Biochemist: The target is a type II toxin-antitoxin system PemK/MazF family toxin from Hymenobacter sp. CCM 8763.

Target sequence: MVVGTLVRSPVPDTTPPKFKFWVIIGFADEGAEMGVVYLNTQPNAFIQRNPVLAALQMPVRHDARNLVDYDCYADCTELKRKSTAAIQQQLADEPAFVRGILEPAELAVLQAALRTSPKISPRDKKRFGIW

Starting antibody Fv, numbered sequentially along each chain: VH: EVQLLESGGGLVQPGGSLRLSCAASGFTISRYEMSWVRQAPGKGLELVSDILNKWLGSATYYSDSVKDRFTISRDDSKNTLYLQMNSLRAEDTAVYYCTVDKFGYGSYWGQGTLVTVSS VL: DIQLTQSPSSLSASVGDRVTITCRASQSIPIDPNSVFHWYQQKPGKAPKLLIYRVSNLQSGVPSRFSGSGSGTDFTLTISSLQPEDFATYYCQHYQLLGTTFGGGTKVEIK

The two are predicted to dock like this:
């Protein structure tokens, strides 16, 4: 698994738990932990009303690559953490959860947006290589 | 190759109990959402119960018509889905299908097993 | 709780006819990886078979005369040139992780 990998998988940290698209942004703790960005079909009302947070909703378009099933927004206000070992096991069990890899320019747009987020601590930005 | 084989149907009196089994092969049942869907004679399809994959905590759902009477479960060592049906009523008469869902990309269905609840 | 209304409940058509079946949801369905529409075909005495998944994607082995479309509250299944083997009942499904629902079915009879 490399930075820029786009995955559609069950995620337990939503209410209710559900399938989400997400992108690997970086690794921390010698690769033991990964930082990821979740994708949504549209930002929630709270984000839409806040211009700073709304500016951090980065388009990921559906195209012939089929990385996503429809046009999405990467929510670059937050960086979610996942155990690398747990994800490796899940993807070994179901390789089809991997959808592909973002182009370097697309990934750079997400990383740039994450660097400016007021909701991500400077420590986490440094740990996951997005400072 | 995915196969689902339902069994355990039959004739039962109102108030009785029955346990349906769905033996699965070609996949590991805990990795997939599985369901029981029924079809009364001459009628449409009705979700009975659902159990989510292990990564979604194996959460269960029951339709209002069967809630508190039916229990969905699975035995990973036997790769088998179950439906325990208690307090059966005439309106529970139906063909019961076992289904497996491909992560929101559609379901594969077994052949069904008939349950008849009649005096 | 989303309810699906299929129309018509039954129809008769000739071989070669274009047939359209409609599924209407009681609420608008946002685009979501966990909330999608599928179409199933059921022949007498057989289990339902997946025909169209995620609104418009043709399942492997399904003839190209079948197509699906829709968004919001209205979803359609179209058979562009009805064949004798298309005699069946068609069901829409609103798939979701908890509480999936089915339409009431549309019986297609060949004249």
């Amino acid at each position: 698994m490399v930075v820029g990998t786009l995955v559609r998988s069950p995620v337990p940290d939503t209410t209710p738990p559900k399938f989400k698209f997400w992108v690997i942004i970086g690794f921390a703790d010698e690769g033991a932990e990964m930082g990821v960005v979740y994708l949504n079909t549209q930002p929630n009302a709270f984000i839409q009303r806040n211009p700073v947070l709304a500016a951090l909703q980065m388009p990921v378009r559906h195209d012939a690559r089929n990385l996503v099933d429809y046009d999405c927004y990467a929510d670059c206000t937050e960086l979610k953490r996942k155990s690398t070992a747990a994800i490796q096991q899940q993807l070994a069990d179901e390789p089809a959860f991997v959808r592909g890899i973002l182009e370097p320019a697309e990934l750079a747009v997400l990383q740039a947006a994450l660097r400016t987020s007021p909701k991500i601590s400077p420590r986490d930005k440094k740990r996951f290589g997005i400072w | 190759e995915v196969q689902l084989l339902e069994s355990g149907g039959g004739l039962v009196q109102p108030g009785g109990s029955l346990r349906l089994s769905c033996a699965a092969s070609g996949f590991t049942i805990s990795r997939y959402e599985m369901s029981w869907v029924r079809q009364a004679p001459g009628k449409g399809l009705e979700l009975v119960s659902d159990i989510l994959n292990k990564w979604l905590g194996s959460a269960t759902y029951y339709s209002d018509s069967v809630k508190d009477r039916f229990t969905i479960s699975r035995d990973d060592s036997k790769n088998t889905l179950y439906l325990q049906m208690n307090s059966l009523r005439a309106e529970d008469t139906a063909v019961y299908y076992c289904t497996v869902d491909k992560f929101g990309y559609g379901s594969y269905w077994g052949q069904g097993t008939l349950v008849t609840v009649s005096s | 709780d989303i309810q699906l209304t299929q129309s018509p409940s039954s129809l008769s058509a000739s071989v070669g006819d274009r047939v359209t079946i409609t599924c209407r949801a009681s609420q608008s369905i946002p685009i979501d990886p966990n909330s999608v529409f599928h179409w199933y075909q059921q022949k007498p005495g057989k289990a339902p078979k997946l025909l169209i998944y995620r609104v418009s994607n043709l399942q492997s082995g399904v003839p190209s005369r079948f197509s699906g479309s829709g968004s919001g509250t209205d979803f359609t299944l179209t058979i562009s040139s009805l064949q004798p083997e298309d005699f069946a009942t068609y069901y829409c499904q609103h798939y979701q992780l908890l509480g999936t629902t089915f339409g009431g079915g549309t019986k297609v009879e060949i004249k």

Structural biologist: Every structure and change in binding discussed here is computed, and none is measured.

Biochemist: What happens with light D32->I?

Structural biologist: Computed binding goes down sharply. The aspartate, in CDR-L1, only grazes target T41 and Y70, and the isoleucine design cannot be placed reliably. Such slight contacts don't explain the loss, so the baseline stays.

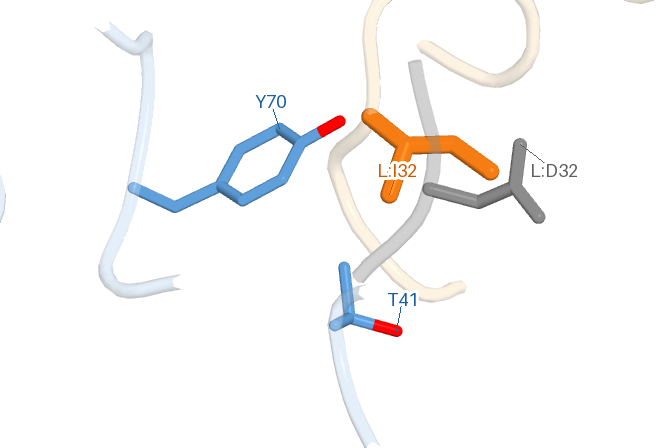
Light D32->I overlaid on the earlier pose near target T41 and Y70, with the old side chain gray, the new one orange and target residues blue. These views use one predicted model apiece and draw its polar contacts as dashes; the text goes by what most predictions agree on, which may be fewer bonds.

Biochemist: And heavy Y32->W/F103->W?

Structural biologist: That design scores below the baseline. Heavy Y32 in CDR-H1 hydrogen-bonds to target E94. Heavy F103 in CDR-H3 nestles against target F19, E94 and F97, with a backbone hydrogen bond to R8. The tryptophans leave the pose uncertain. Their larger rings may fit poorly, but neither can be blamed individually.

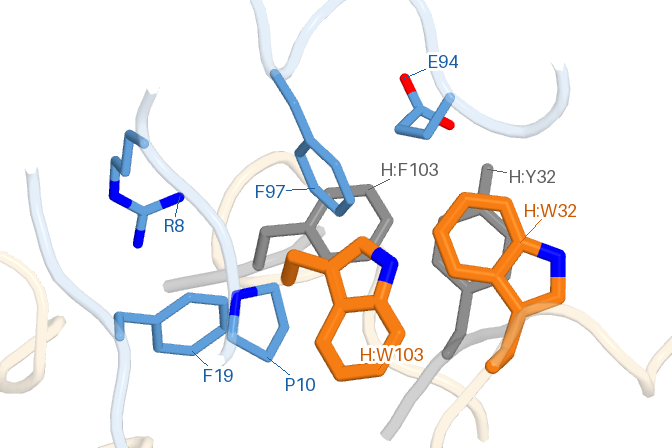
Heavy Y32->W/F103->W with target R8, P10, F19, E94 and F97.

Biochemist: How does light N34->Y/R54->K fare?

Structural biologist: It is strongly disfavored by the calculation. Light N34 lies against target K18 and F19 and hydrogen-bonds to the F19 backbone. Light R54, in CDR-L2, forms a salt bridge with target D69, though it sits near the like-charged R8. No dependable pose emerges for the variant. Lysine keeps the charge, but losing either the compact amide or arginine's branched head could matter.

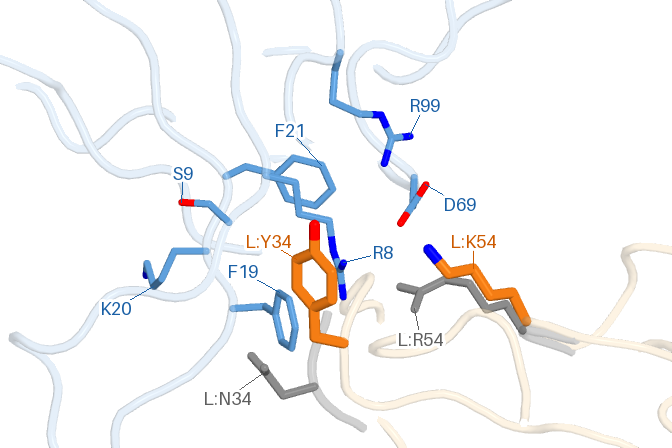
Light N34->Y/R54->K overlaid on the earlier pose, with target residues including R8, F19 and D69.

Biochemist: What about heavy F103->M alone?

Structural biologist: The modelled interaction gets much weaker, and the binder has no trustworthy placement. Methionine is hydrophobic too, but flexible and without a ring. I infer that the patch formed by target F19 and F97 prefers a flat aromatic partner.

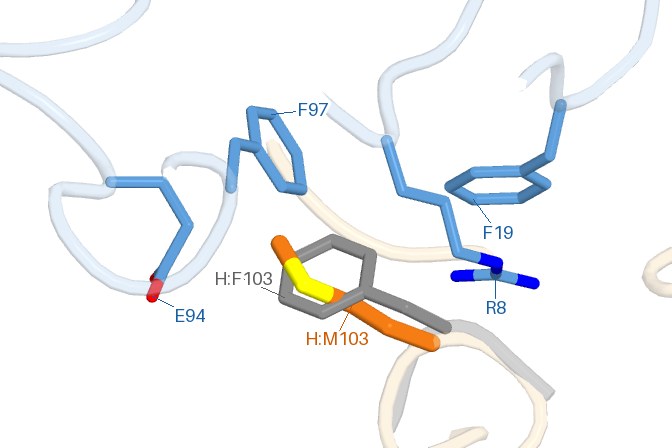
Heavy F103->M overlaid on the earlier pose beside target R8, F19, E94 and F97.

Biochemist: What does heavy R31->N do?

Structural biologist: It ranks higher and becomes the baseline. The arginine, in CDR-H1, forms a salt bridge with D93 on a target helix, whereas asparagine hardly reaches it. Heavy K54 also pairs with D93, so the arginine may be redundant. Elsewhere, light R54 settles against target D69 and is no longer close to R8, which might ease repulsion.

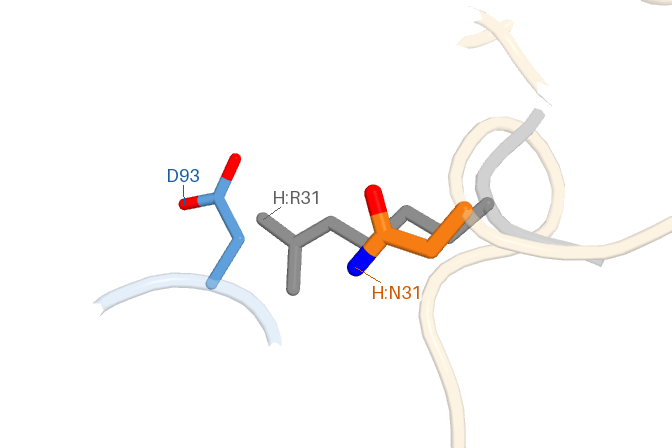
Heavy R31->N beside target D93.

Biochemist: And heavy Y32->M/N53->F on that background?

Structural biologist: Computed binding goes down. Methionine loses the tyrosine's hydrogen bond to target E94, while phenylalanine in CDR-H2 touches target P10, as the asparagine does. Heavy K54 and W55 also lose their hold on target D93. New contacts appear with target D93, P17 and F19, but apparently don't make up for the lost polar pairings.

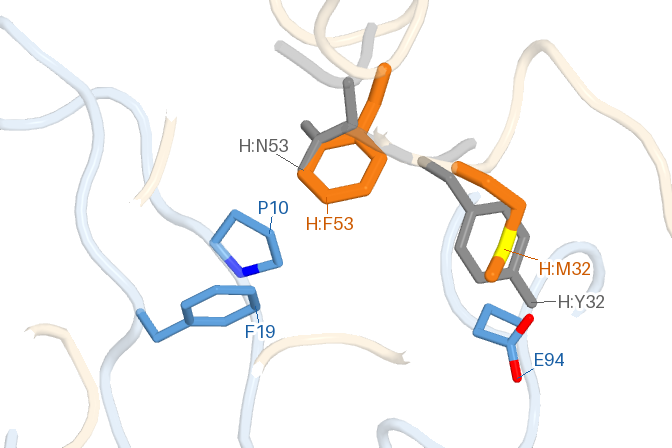
Heavy Y32->M/N53->F with target P10, F19 and E94.

Biochemist: Where does heavy F103->Y/Y105->K land?

Structural biologist: Far below the baseline. Heavy Y105, in CDR-H3, hydrogen-bonds to target R8, D69 and R99 and rests against R8 and D69. The variant's pose is unresolved. Lysine would bring positive charge near both target arginines, a plausible penalty, though this pair cannot separate that from the hydroxyl added at heavy 103.

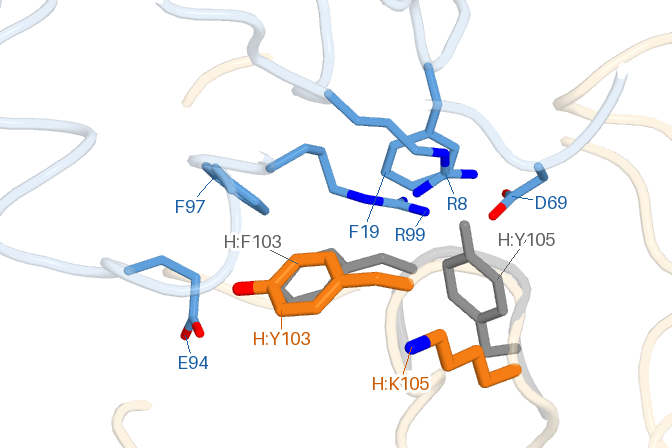
Heavy F103->Y/Y105->K overlaid on the earlier pose, with target R8, F19, D69, E94, F97 and R99.

Biochemist: What if the only change is heavy Y105->N?

Structural biologist: The design ranks much lower, again without a reliable pose. Asparagine can form hydrogen bonds, but it is shorter and has no ring. This site seems to need tyrosine's reach and flat face as well as its polarity.

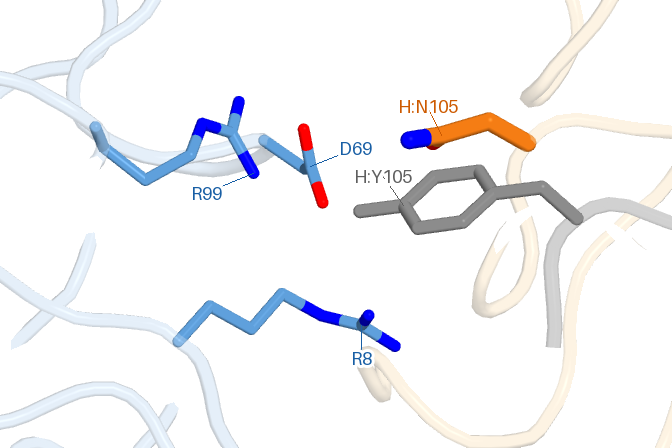
Heavy Y105->N with target R8, D69 and R99.

Biochemist: How about heavy L56->F/light L98->R?

Structural biologist: The calculation favors it, and both changes carry forward. The leucine in CDR-H2 touches target P10, V11, P12 and P17. Phenylalanine keeps P10 and P17 and trades the others for K18 and F19. Light P33 also picks up target F19 as light L97 loses it. Light 98, in CDR-L3, has no lasting target contact with either side chain. Aromatic rings suit proline surfaces, so phenylalanine is the likelier contributor, but it isn't tested alone.

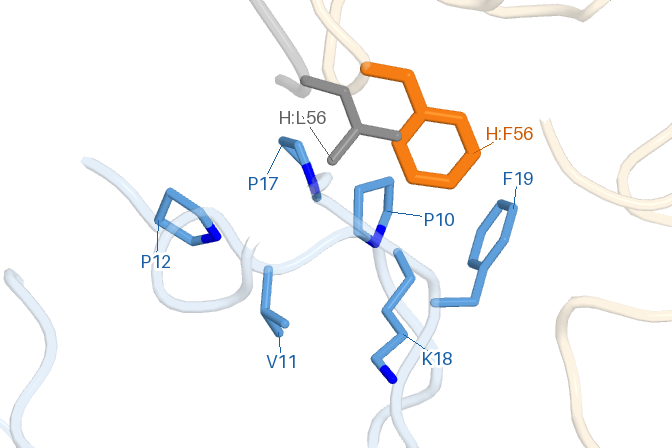
Heavy L56->F with target P10, V11, P12, P17, K18 and F19.

Biochemist: What comes of heavy F56->I/F103->Y?

Structural biologist: The modelled interaction weakens greatly. Isoleucine touches target P10, V11 and P17 but gives up K18 and F19. Tyrosine keeps the contacts of heavy F103 and adds a hydrogen bond to target E94. Across the interface, light L97 regains target F19, but light I31 loses T41 and Y70, and light P33 loses its backbone hydrogen bond to R8. The baseline stands.

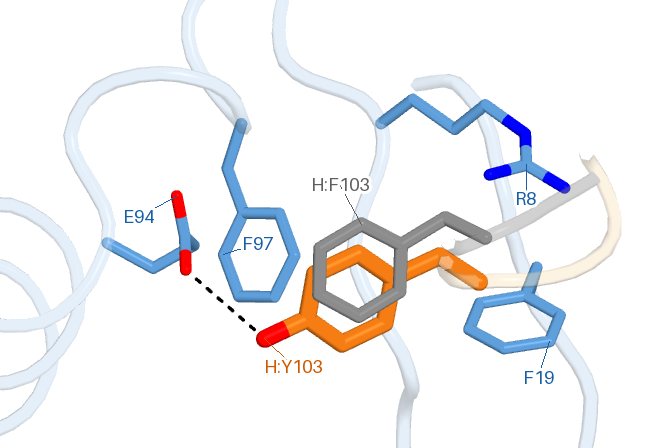
Heavy F103->Y with target R8, F19, E94 and F97.

Biochemist: And light I31->L/F37->L?

Structural biologist: This scores above the baseline and replaces it. At light 31, leucine keeps isoleucine's backbone hydrogen bond to target T41 and its contact with Y70. Light 37, also in CDR-L1, makes no consistent target contact before or after. Light L97 regains target F19. A subtle adjustment of the loop is possible, but the contacts don't show which change helps.

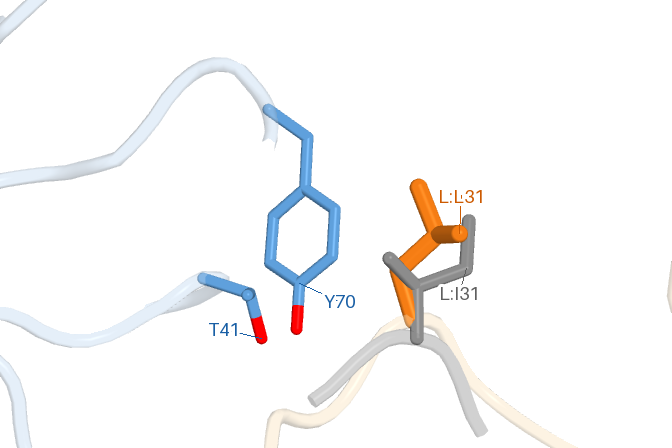
Light I31->L beside target T41 and Y70.

Biochemist: What does heavy F103->Y do by itself?

Structural biologist: It ranks about level, so phenylalanine stays. The ring keeps the same neighbors, and the hydroxyl bonds to target E94, perhaps only repaying the cost of shedding water. This suggests that heavy F56->I and Y105->K drive the earlier losses in their pairings with this tyrosine, although the baseline differs.

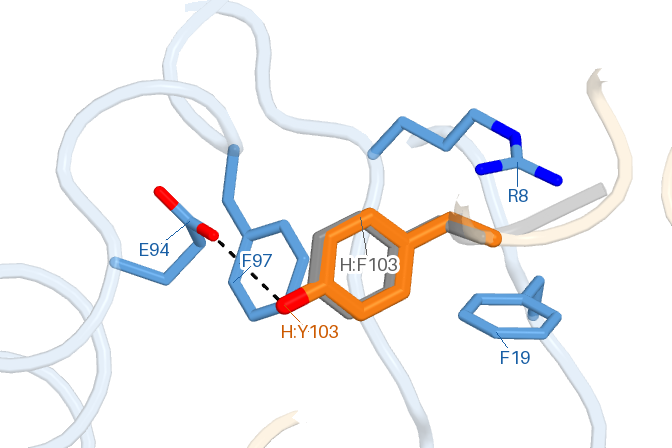
Heavy F103->Y shown against target R8, F19, E94 and F97.

Biochemist: And heavy F103->Y/light Q96->E?

Structural biologist: Computed binding is essentially unchanged. Tyrosine again adds its bond to target E94. Neither glutamine nor glutamate at light 96, in CDR-L3, steadily touches the target, so the new charge has no evident partner there. Neither change is kept.

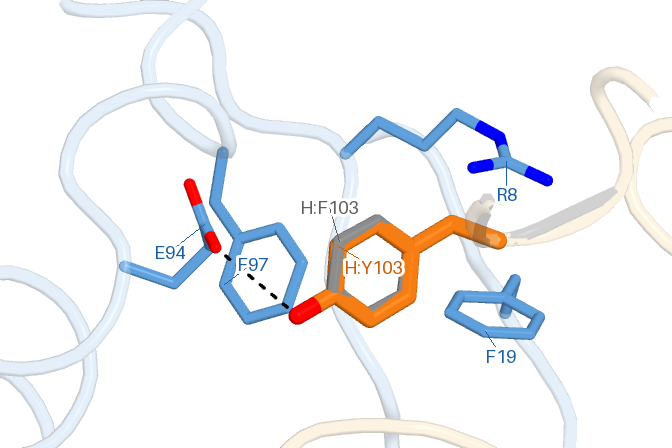
Heavy F103->Y amid target R8, F19, E94 and F97.

Biochemist: How does heavy F103->Y/Y105->K do on the current baseline?

Structural biologist: It scores far lower, with no credible pose. Since tyrosine at heavy 103 is tolerated alone on this background, the lysine is the likely cause. Like asparagine, it removes the ring and hydroxyl that engage target R8, D69 and R99.

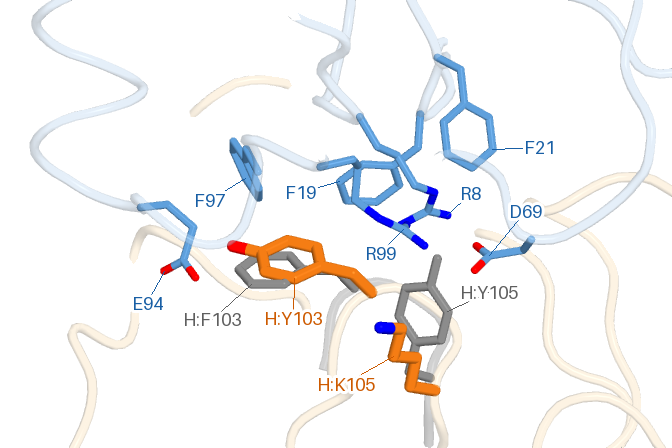
Heavy F103->Y/Y105->K with target R8, F19, F21, D69, E94, F97 and R99.

Biochemist: What about light L31->F/N34->P?

Structural biologist: The calculation heavily disfavors it. The pose shifts, and neither new residue holds on to the target, so their contacts with T41, Y70, K18 and F19 go. Light P33 also loses target R8 and F21, and light R54 no longer rests against D69. Proline has no hydrogen-bond donor and restricts the backbone, while phenylalanine adds bulk. Either could disturb CDR-L1.

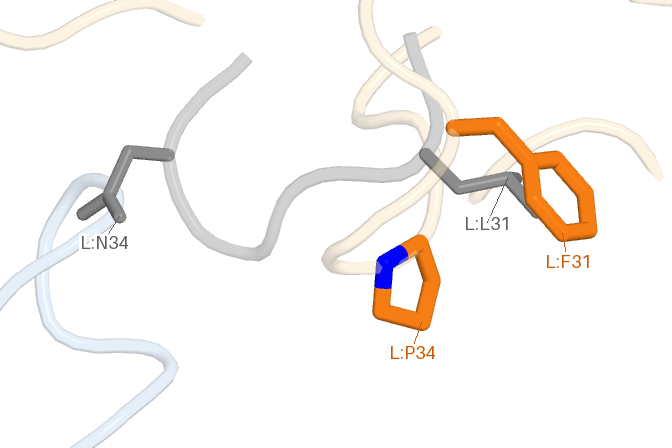
Light L31->F/N34->P with the old binder overlaid on the new pose, and no target residue near enough to draw.

Biochemist: Which design comes out best overall?

Structural biologist: The one carrying heavy R31->N/L56->F and light I31->L/F37->L/L98->R. It ranks far above the start, and its predicted interface is moderately confident.

Final sequence: VH: EVQLLESGGGLVQPGGSLRLSCAASGFTISNYEMSWVRQAPGKGLELVSDILNKWFGSATYYSDSVKDRFTISRDDSKNTLYLQMNSLRAEDTAVYYCTVDKFGYGSYWGQGTLVTVSS VL: DIQLTQSPSSLSASVGDRVTITCRASQSIPLDPNSVLHWYQQKPGKAPKLLIYRVSNLQSGVPSRFSGSGSGTDFTLTISSLQPEDFATYYCQHYQLRGTTFGGGTKVEIK

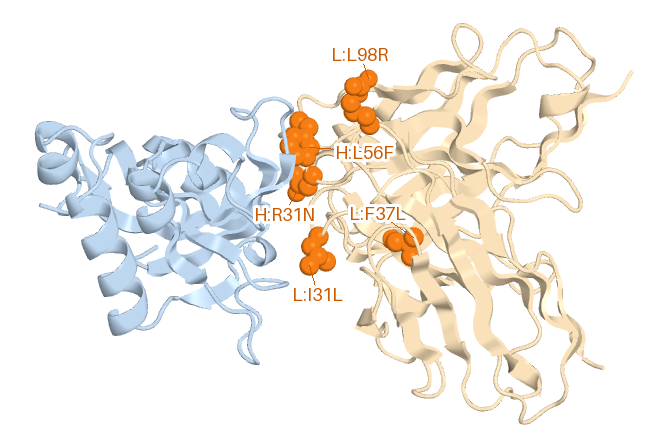
The whole final complex, with the target pale blue, the binder pale orange and side chains that differ from the start as orange spheres.

Biochemist: So what does this target want from a binder?

Structural biologist: The predictions favor aromatic side chains in the heavy loops. Heavy 103 suits phenylalanine or tyrosine against target F19 and F97, and heavy 105 suits tyrosine among R8, D69 and R99. Heavy W55 covers target P10, Q90, D93 and F97, while phenylalanine at heavy 56 spans P10, P17, K18 and F19. Heavy Y32 and K54 supply polar partners for target E94 and D93, and heavy 31 does better with asparagine than arginine.

On the light chain, the favored design has leucine at 31 against target Y70, with the backbones of L31 and P33 bonding to target T41 and R8. Light N34 bonds to the backbone of target F19, light L97 lies against K18 and F19, and light R54 pairs with D69.

The calculations argue against methionine at heavy 103, asparagine or lysine at heavy 105, and isoleucine at light 32, and probably at heavy 56 too. Replacing heavy Y32 or light N34 also looks risky, though that evidence comes only from paired changes. An extra hydrogen bond or salt bridge does not by itself improve predicted binding here.